Student: The target is phosducin-like protein 3 from Dictyostelium discoideum: MSENNTNNGLDEDFDDDDELAKIREQRMKQLKEESKLKQSFLSTHGELKEIDEQDFLKEVTGTDNVVVHFYHSDFQRCKILDKSLEILAKTHLGTKFLKVNAEKAQFFTGKLGIRILPTLVFFSNGIAVDRCVGFEEFGGIDSFKIEQLAIRISKAGVLDFKHTTGLKIISKQDVKNNKFKEDD

The starting design is a 70-residue minibinder: MRKFSNFPETEEMREFFRRHPDIVKAEPIDFSKGINYFFETEDGTIFFFDENGKQVFTLDKDGRIRLAEQ

The predicted pose of the binder on its target:
Amino acid sequence: MSENNTNNGLDEDFDDDDELAKIREQRMKQLKEESKLKQSFLSTHGELKEIDEQDFLKEVTGTDNVVVHFYHSDFQRCKILDKSLEILAKTHLGTKFLKVNAEKAQFFTGKLGIRILPTLVFFSNGIAVDRCVGFEEFGGIDSFKIEQLAIRISKAGVLDFKHTTGLKIISKQDVKNNKFKEDD
Amino acid sequence: MRKFSNFPETEEMREFFRRHPDIVKAEPIDFSKGINYFFETEDGTIFFFDENGKQVFTLDKDGRIRLAEQ
Repeated sequence: MSENNTNNGLDEDFDDDDELAKIREQRMKQLKEESKLKQSFLSTHGELKEIDEQDFLKEVTGTDNVVVHFYHSDFQRCKILDKSLEILAKTHLGTKFLKVNAEKAQFFTGKLGIRILPTLVFFSNGIAVDRCVGFEEFGGIDSFKIEQLAIRISKAGVLDFKHTTGLKIISKQDVKNNKFKEDD
Repeated sequence: MRKFSNFPETEEMREFFRRHPDIVKAEPIDFSKGINYFFETEDGTIFFFDENGKQVFTLDKDGRIRLAEQ
């Protein structure tokens, strides 16, 4: 007779309303924070930005996800890489893409032990967590796909998937499955 | 401790040198806003300081850049 807790396994009318109000409040706070973050990205992200060496420390520690291309102006591979990085900067707004001329940035090029160009250095929360040297990880060829580059950056943990714009280059599932190696 | 005549002597900087007797290079630099000196150890770690003698960044010998504790 008295076993009908099951009728309303959610006996819930008071506690559920309070819990829903908490969820809505948390959701509103999250949306507000995301809007603020996106607004700040519009002023500092969205392009492959060339920086001088004197700005290096400030630029790589000012945000959560940074990719820095150390380049030489005479190297065709650096120009090839720049084209892909420009596209990724525009399509992955939450990742900051920088380039720095290694000849003009001898202090950090030397201290970071960069001996092969191009080299990408990946910063997460102000810490250099990984680097990609030359084109070896892309099979040593100039015609690598932009998706391979995007997957490489994502594996370093610094590719933004939350504030993407335009045509989607890769998904989180593509990174997990390493899909571009198998499907194409 | 004597070779930093162009650098403010603060308690933080005195404590820093006590912890780092192996500093072999100390030079002024003109990096963006708040990075005016660096000190390099024998093993290649670099400590960056602002104009007031407050440590602001570290670059370790493995290439890790860290914001100094505020």

How does it sit?

Tutor: The structures and effects discussed here are all computed predictions, unverified by measurement. The binder's Phe31, Ile35, Phe38, Phe48, Phe57, Leu59 and Ile65 cover a hydrophobic patch around target Leu57, Phe107, Phe108 and Phe123. Binder Ser32 hydrogen-bonds to target Gln54 and Asp55, while binder Glu40 and Ile46 meet target Lys111.

Student: Briefly, what do S32L and I65L do to binding?

Tutor: They are predicted to improve it slightly, making this the parent sequence. In a binder loop, Leu32 trades serine's hydrogen bonds for packing against target Glu53, Gln54 and Phe108, and binder Lys33 takes over the backbone bond. Binder Leu65 keeps target Leu57 and Phe123 but loses Phe56.

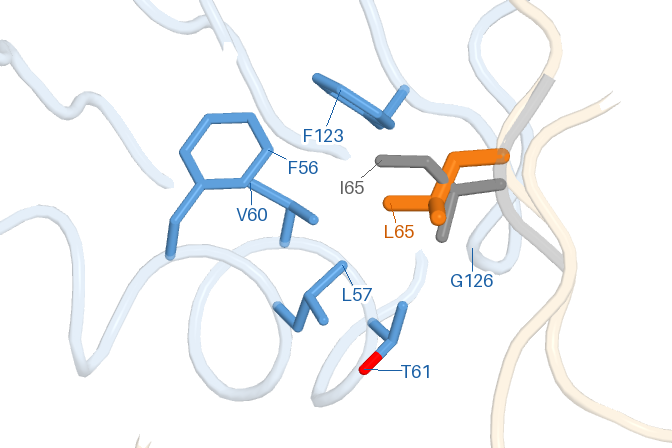
I65L is shown near target Phe56, Leu57 and Phe123, with the old side chain gray, the new orange and target residues blue. Only one of the repeated predictions is pictured each time, with dashes for its possible hydrogen bonds; the text goes by what most predictions agree on, which may be fewer bonds.

Student: Which binds more tightly, the F31Y, K33Y, L67G variant or the parent sequence?

Tutor: The parent, by prediction. Binder Tyr31 still meets target Phe107, but Tyr33 lacks lysine's salt bridge to target Asp55, and Gly67 has no side chain to reach target Thr61. Either loss could matter.

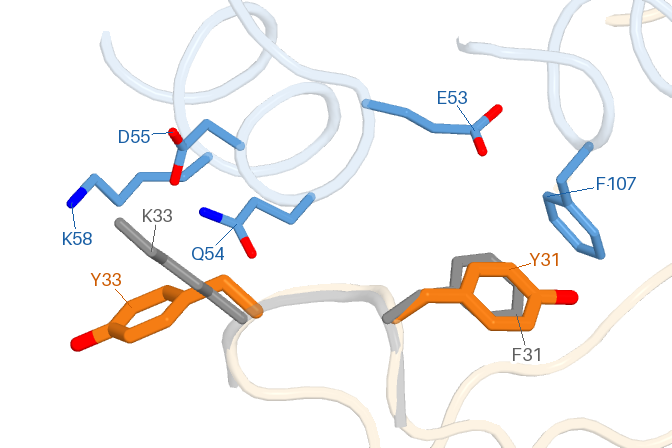
K33Y and F31Y are shown with target Asp55, Lys58 and Phe107.

Student: Where does the K33N, F48Y, R66Y variant stand?

Tutor: Behind the parent in predicted binding. Binder Asn33 replaces the salt bridge to target Asp55 with a hydrogen bond, and Tyr48 loses target Phe108, perhaps because a hydroxyl suits that greasy patch poorly. Binder position 66 still touches target Ile127.

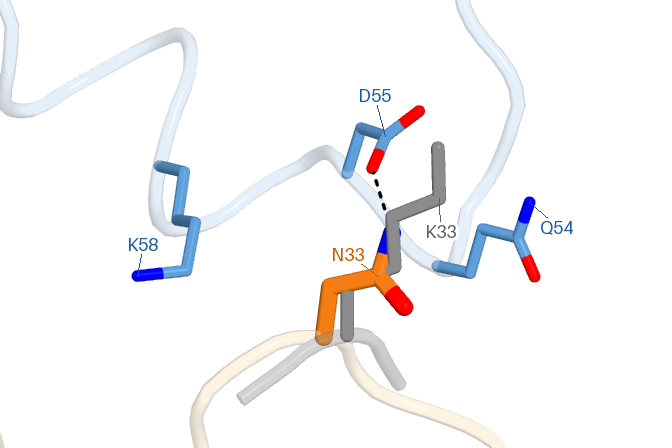
K33N is shown with target Gln54, Asp55 and Lys58.

Student: If L32D, N52K and F57Y were the only differences, would binding remain the same?

Tutor: No, it is expected to decrease. Binder Asp32 pairs with target Lys58 but lies near the like-charged Asp55, and binder Lys33 loses its backbone bond to target Gln54. That may outweigh binder Tyr57's new hydrogen bond to target Thr61. Binder position 52 makes no lasting contact either way.

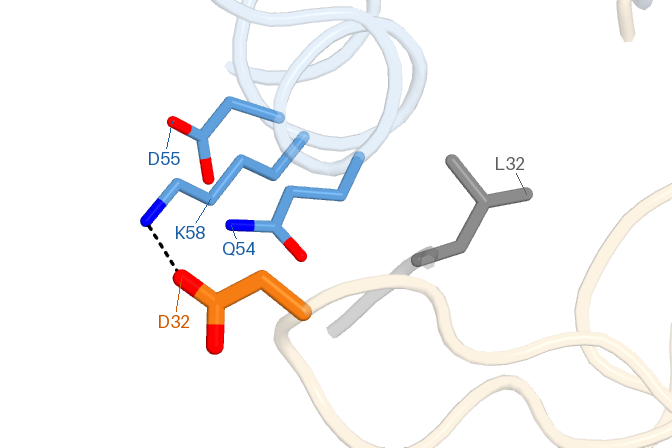
L32D is shown with target Gln54, Asp55 and Lys58, with the old binder overlaid on the new pose.

Student: Should I expect F38L, F48W and L67T to leave binding intact?

Tutor: Expect a slight change for the worse. All three keep their target partners, Phe107, Phe108 and Thr61 among them, and binder Trp48 even adds target Leu57, so the contacts don't explain the dip.

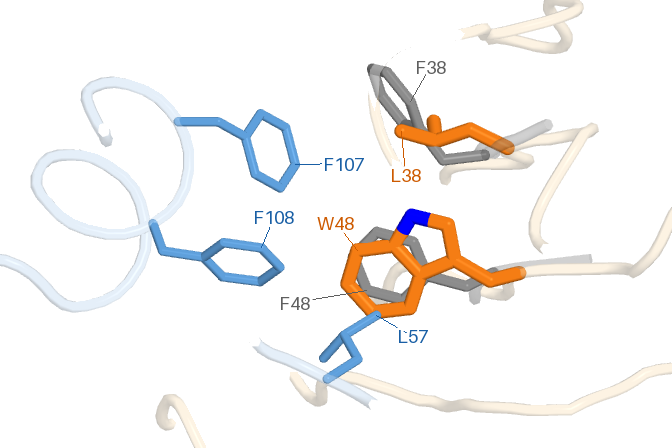
F48W and F38L are shown with target Leu57, Phe107 and Phe108.

Student: How would L32H, I35W and I46Y change the interaction?

Tutor: They are predicted to weaken it greatly, and the binder can no longer be placed reliably. Rings replace aliphatic side chains that lie against target Phe108, Leu57 and Lys111, respectively. Crowding is plausible, but no single substitution can be blamed.

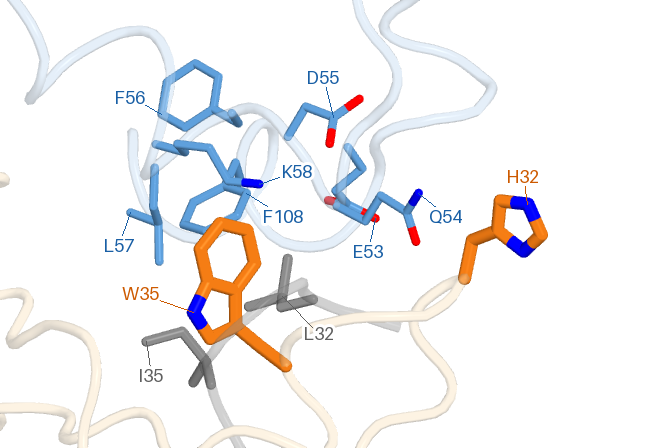
I35W and L32H are shown with target Gln54, Leu57 and Phe108.

Student: In brief, F38Y, F57Y and G63Y?

Tutor: Predicted binding improves, and this becomes the parent sequence. Binder Tyr38 and Tyr57 keep the phenylalanines' packing. Where binder Gly63 only grazes the target, tyrosine lies against target Lys111, Leu112 and Gly113, and binder Arg64 now reaches target Ile127. The extra packing may help, though the substitutions share the credit.

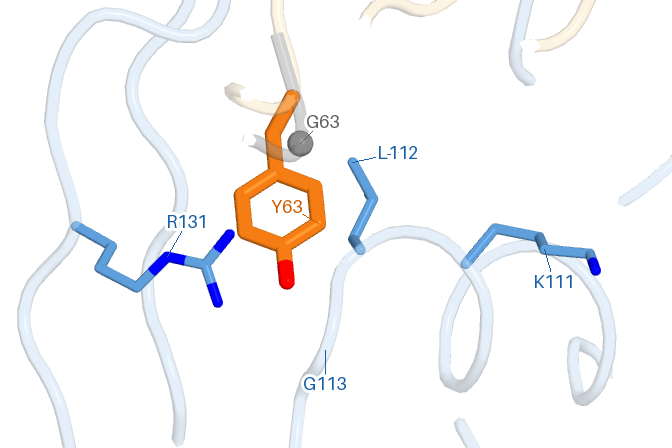
G63Y is shown with target Lys111, Leu112 and Gly113.

Student: Compare the Y38F, Y63G, L65I variant with that parent. Which binds more tightly?

Tutor: Neither; the predictions look equivalent, so the parent stays. Binder Gly63 gives up tyrosine's packing, while Ile65 gains target Phe56 and a backbone hydrogen bond to target Ile127, possibly compensating. Binder position 38 keeps target Phe107.

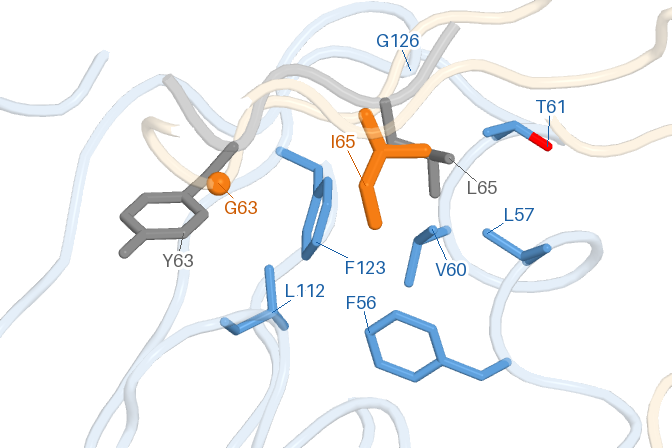
L65I and Y63G are shown with target Phe56, Leu112 and Phe123.

Student: Where do L32W, I46Y and L65H put the design?

Tutor: Far behind the parent in predicted binding, with no dependable placement. Binder positions 32 and 46 grow bulkier, and polar histidine replaces a leucine resting on target Leu57 and Phe123. I46Y recurs from the earlier unplaced variant, which is suggestive but not proof.

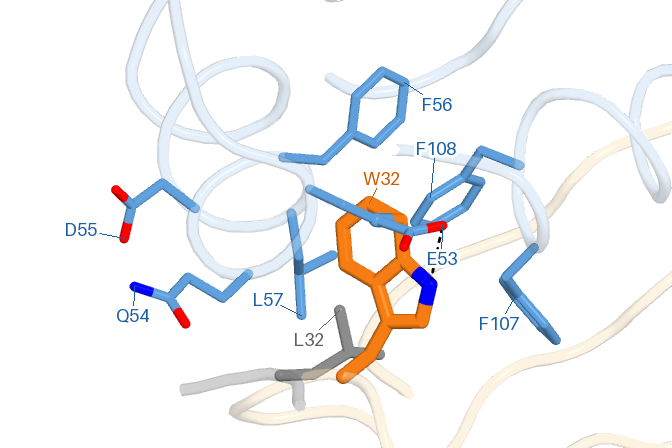
L32W is shown with target Glu53, Gln54 and Phe108.

Student: With only L32N, F48M and L65M changed, would binding remain the same?

Tutor: No, it is predicted to fall sharply, again without a trustworthy arrangement. In the parent, binder Phe48 spans target Leu57, Phe107 and Phe108. Losing that ring, while two leucines become polar or more flexible, may undo the hydrophobic fit.

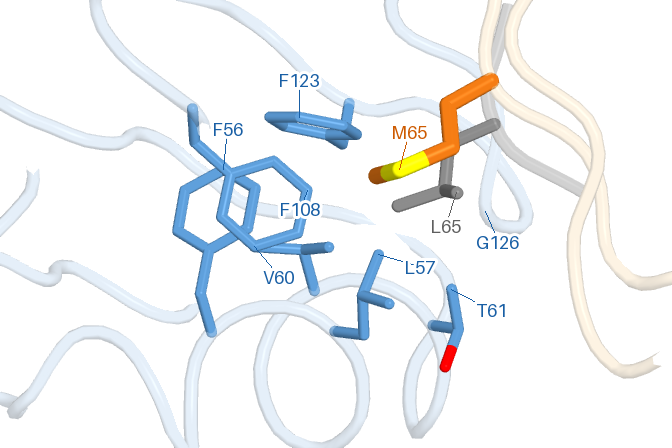
L65M is shown with target Leu57, Thr61 and Phe123.

Student: Should L32D, Y63D and L65I leave binding intact, or change it?

Tutor: They are expected to leave it intact, and the parent stays. Binder Asp63 gains a salt bridge to target Arg131 and a backbone bond to target Ala128, while Ile65 bonds to the backbone of target Gly126. Perhaps offsetting this, binder Asp32 loses leucine's packing, and Lys33 its backbone bond.

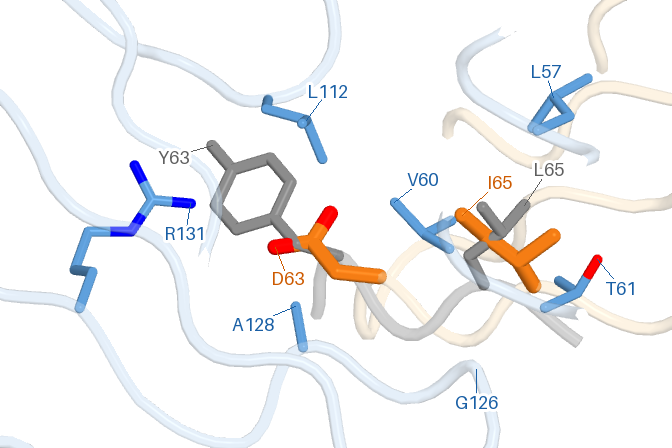
L65I and Y63D are shown with target Gly126, Ala128 and Arg131.

Student: How would Y63D, L65I and L67K change the interaction?

Tutor: They are predicted to strengthen it greatly, giving a new parent sequence. Binder Asp63 and Ile65 make those same bonds to target Arg131, Ala128 and Gly126, now with the Leu32 loop undisturbed. Binder Lys67 loses leucine's contact with target Thr61 and finds no stable partner. Keeping Leu32, adding Lys67, or both could explain the advantage over the previous variant.

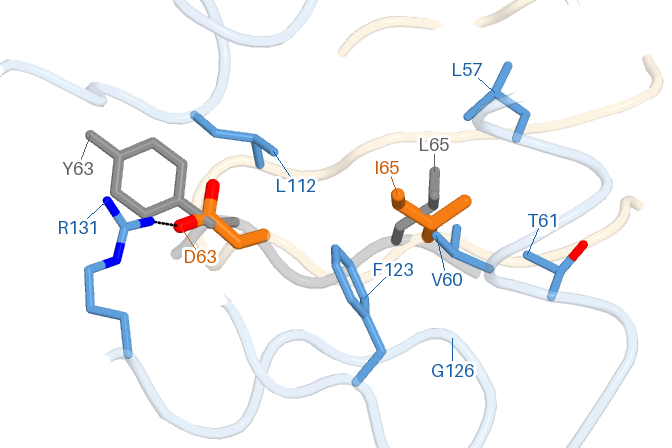
L65I and Y63D are shown with target Leu57, Phe123 and Arg131.

Student: Briefly, L32S, L59M and D63Y?

Tutor: No predicted effect to speak of, so the parent stays. Binder Tyr63 loses the salt bridge but keeps the backbone bond to target Ala128, and Met59 stays on target Phe108. Binder Ser32 packs less and Lys33 loses contacts, but Phe31 gains target Gln54 and Phe108, possibly making up the difference.

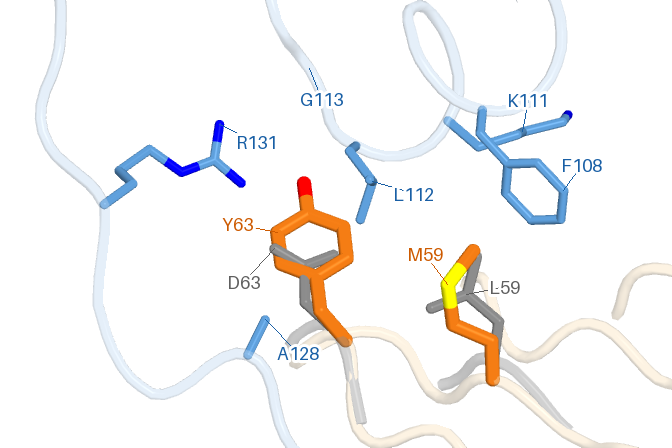
D63Y and L59M are shown with target Phe108, Ala128 and Arg131.

Student: Which binds more tightly, the K33Q, K67N variant or the parent?

Tutor: The parent, by a wide predicted margin. Binder Gln33 keeps the backbone bond to target Gln54 but loses the salt bridge to target Asp55. Binder Asn67, like lysine, has no regular partner. Removing two positive charges may also reduce attraction to acidic parts of the target.

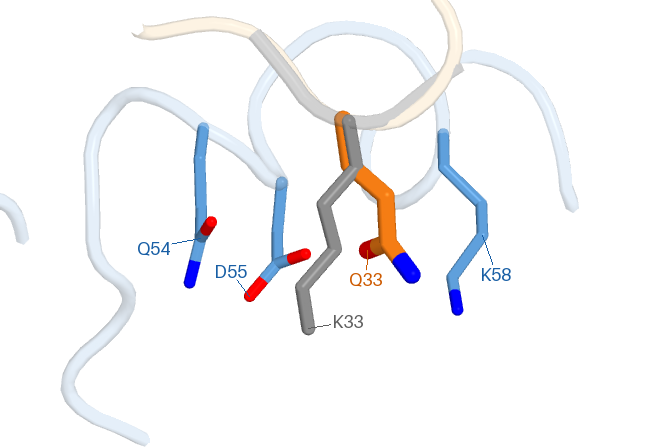
K33Q is shown with target Gln54, Asp55 and Lys58.

Student: Where does the Y38F, D63G variant stand?

Tutor: Behind the parent in modelled binding. Binder Phe38 still meets target Phe107, while Gly63 keeps its backbone bond but loses packing on target Leu112 and the bridge to target Arg131. Those losses may matter, although Phe38 and Gly63 also appear in an earlier neutral variant, so context seems to count.

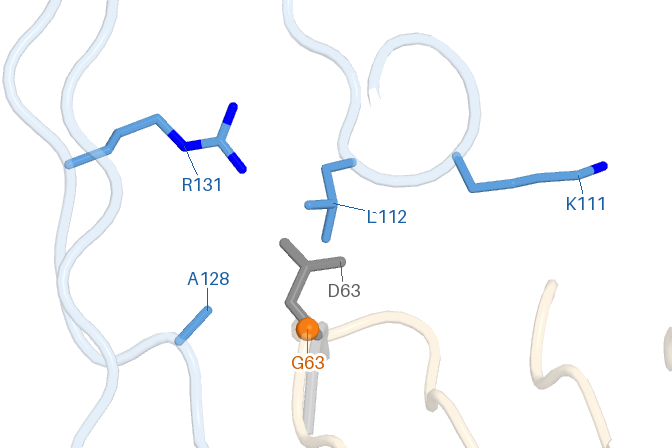
D63G is shown with target Leu112, Ala128 and Arg131.

Student: If T10S, L32D and L59M were the only differences, would binding remain the same?

Tutor: Yes, roughly, by prediction, and the parent stays. Binder position 10 has no persistent contact. Binder Asp32 merely brushes target Gln54, but Phe31 picks up target Gln54 and Phe108, and Met59 adds target Lys111 and Leu112, which may balance the loss.

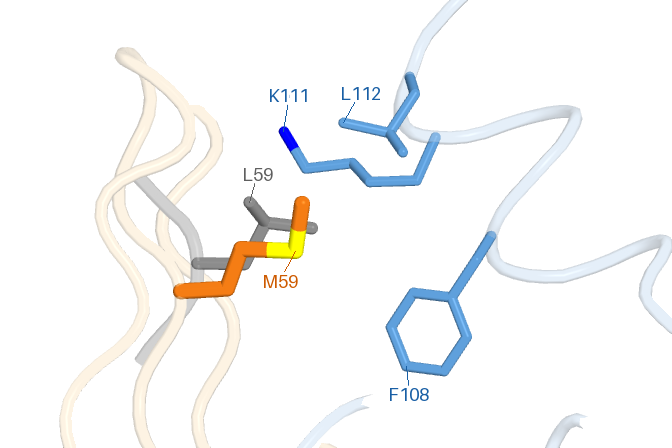
L59M is shown with target Phe108, Lys111 and Leu112.

Student: Which design is best overall?

Tutor: The one carrying S32L, F38Y, F57Y, G63D and L67K relative to the start: MRKFSNFPETEEMREFFRRHPDIVKAEPIDFLKGINYYFETEDGTIFFFDENGKQVYTLDKDDRIRKAEQ

It is predicted to bind far better than the starting design, with moderate confidence in its interface.

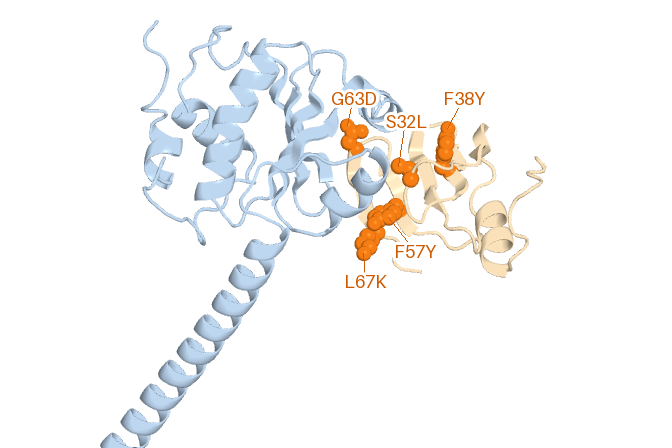
The final complex is shown with the target pale blue, the binder pale orange and side chains that differ from the start as orange spheres.

Student: What does this target want from a binder?

Tutor: The predictions favor hydrophobic cover for target Leu57, Phe107, Phe108 and Phe123, with aromatics at binder positions 31, 38, 48 and 57, and aliphatic side chains at 59 and 65. Leucine suits binder position 32, though serine and aspartate are tolerated in some combinations.

Around that patch, they favor binder Lys33 against target Asp55, binder Glu40 and Ile46 against target Lys111, and backbone bonds from binder positions 63 and 65 to target Ala128 and Gly126. Aspartate or tyrosine can serve at 63, and binder Lys67 may help for reasons the contacts don't show.

Since the substitutions come in groups, the warnings are tentative: avoid removing the binder's charge at 33, replacing its Phe48, putting histidine at 65, or crowding positions 32, 35 and 46 with rings.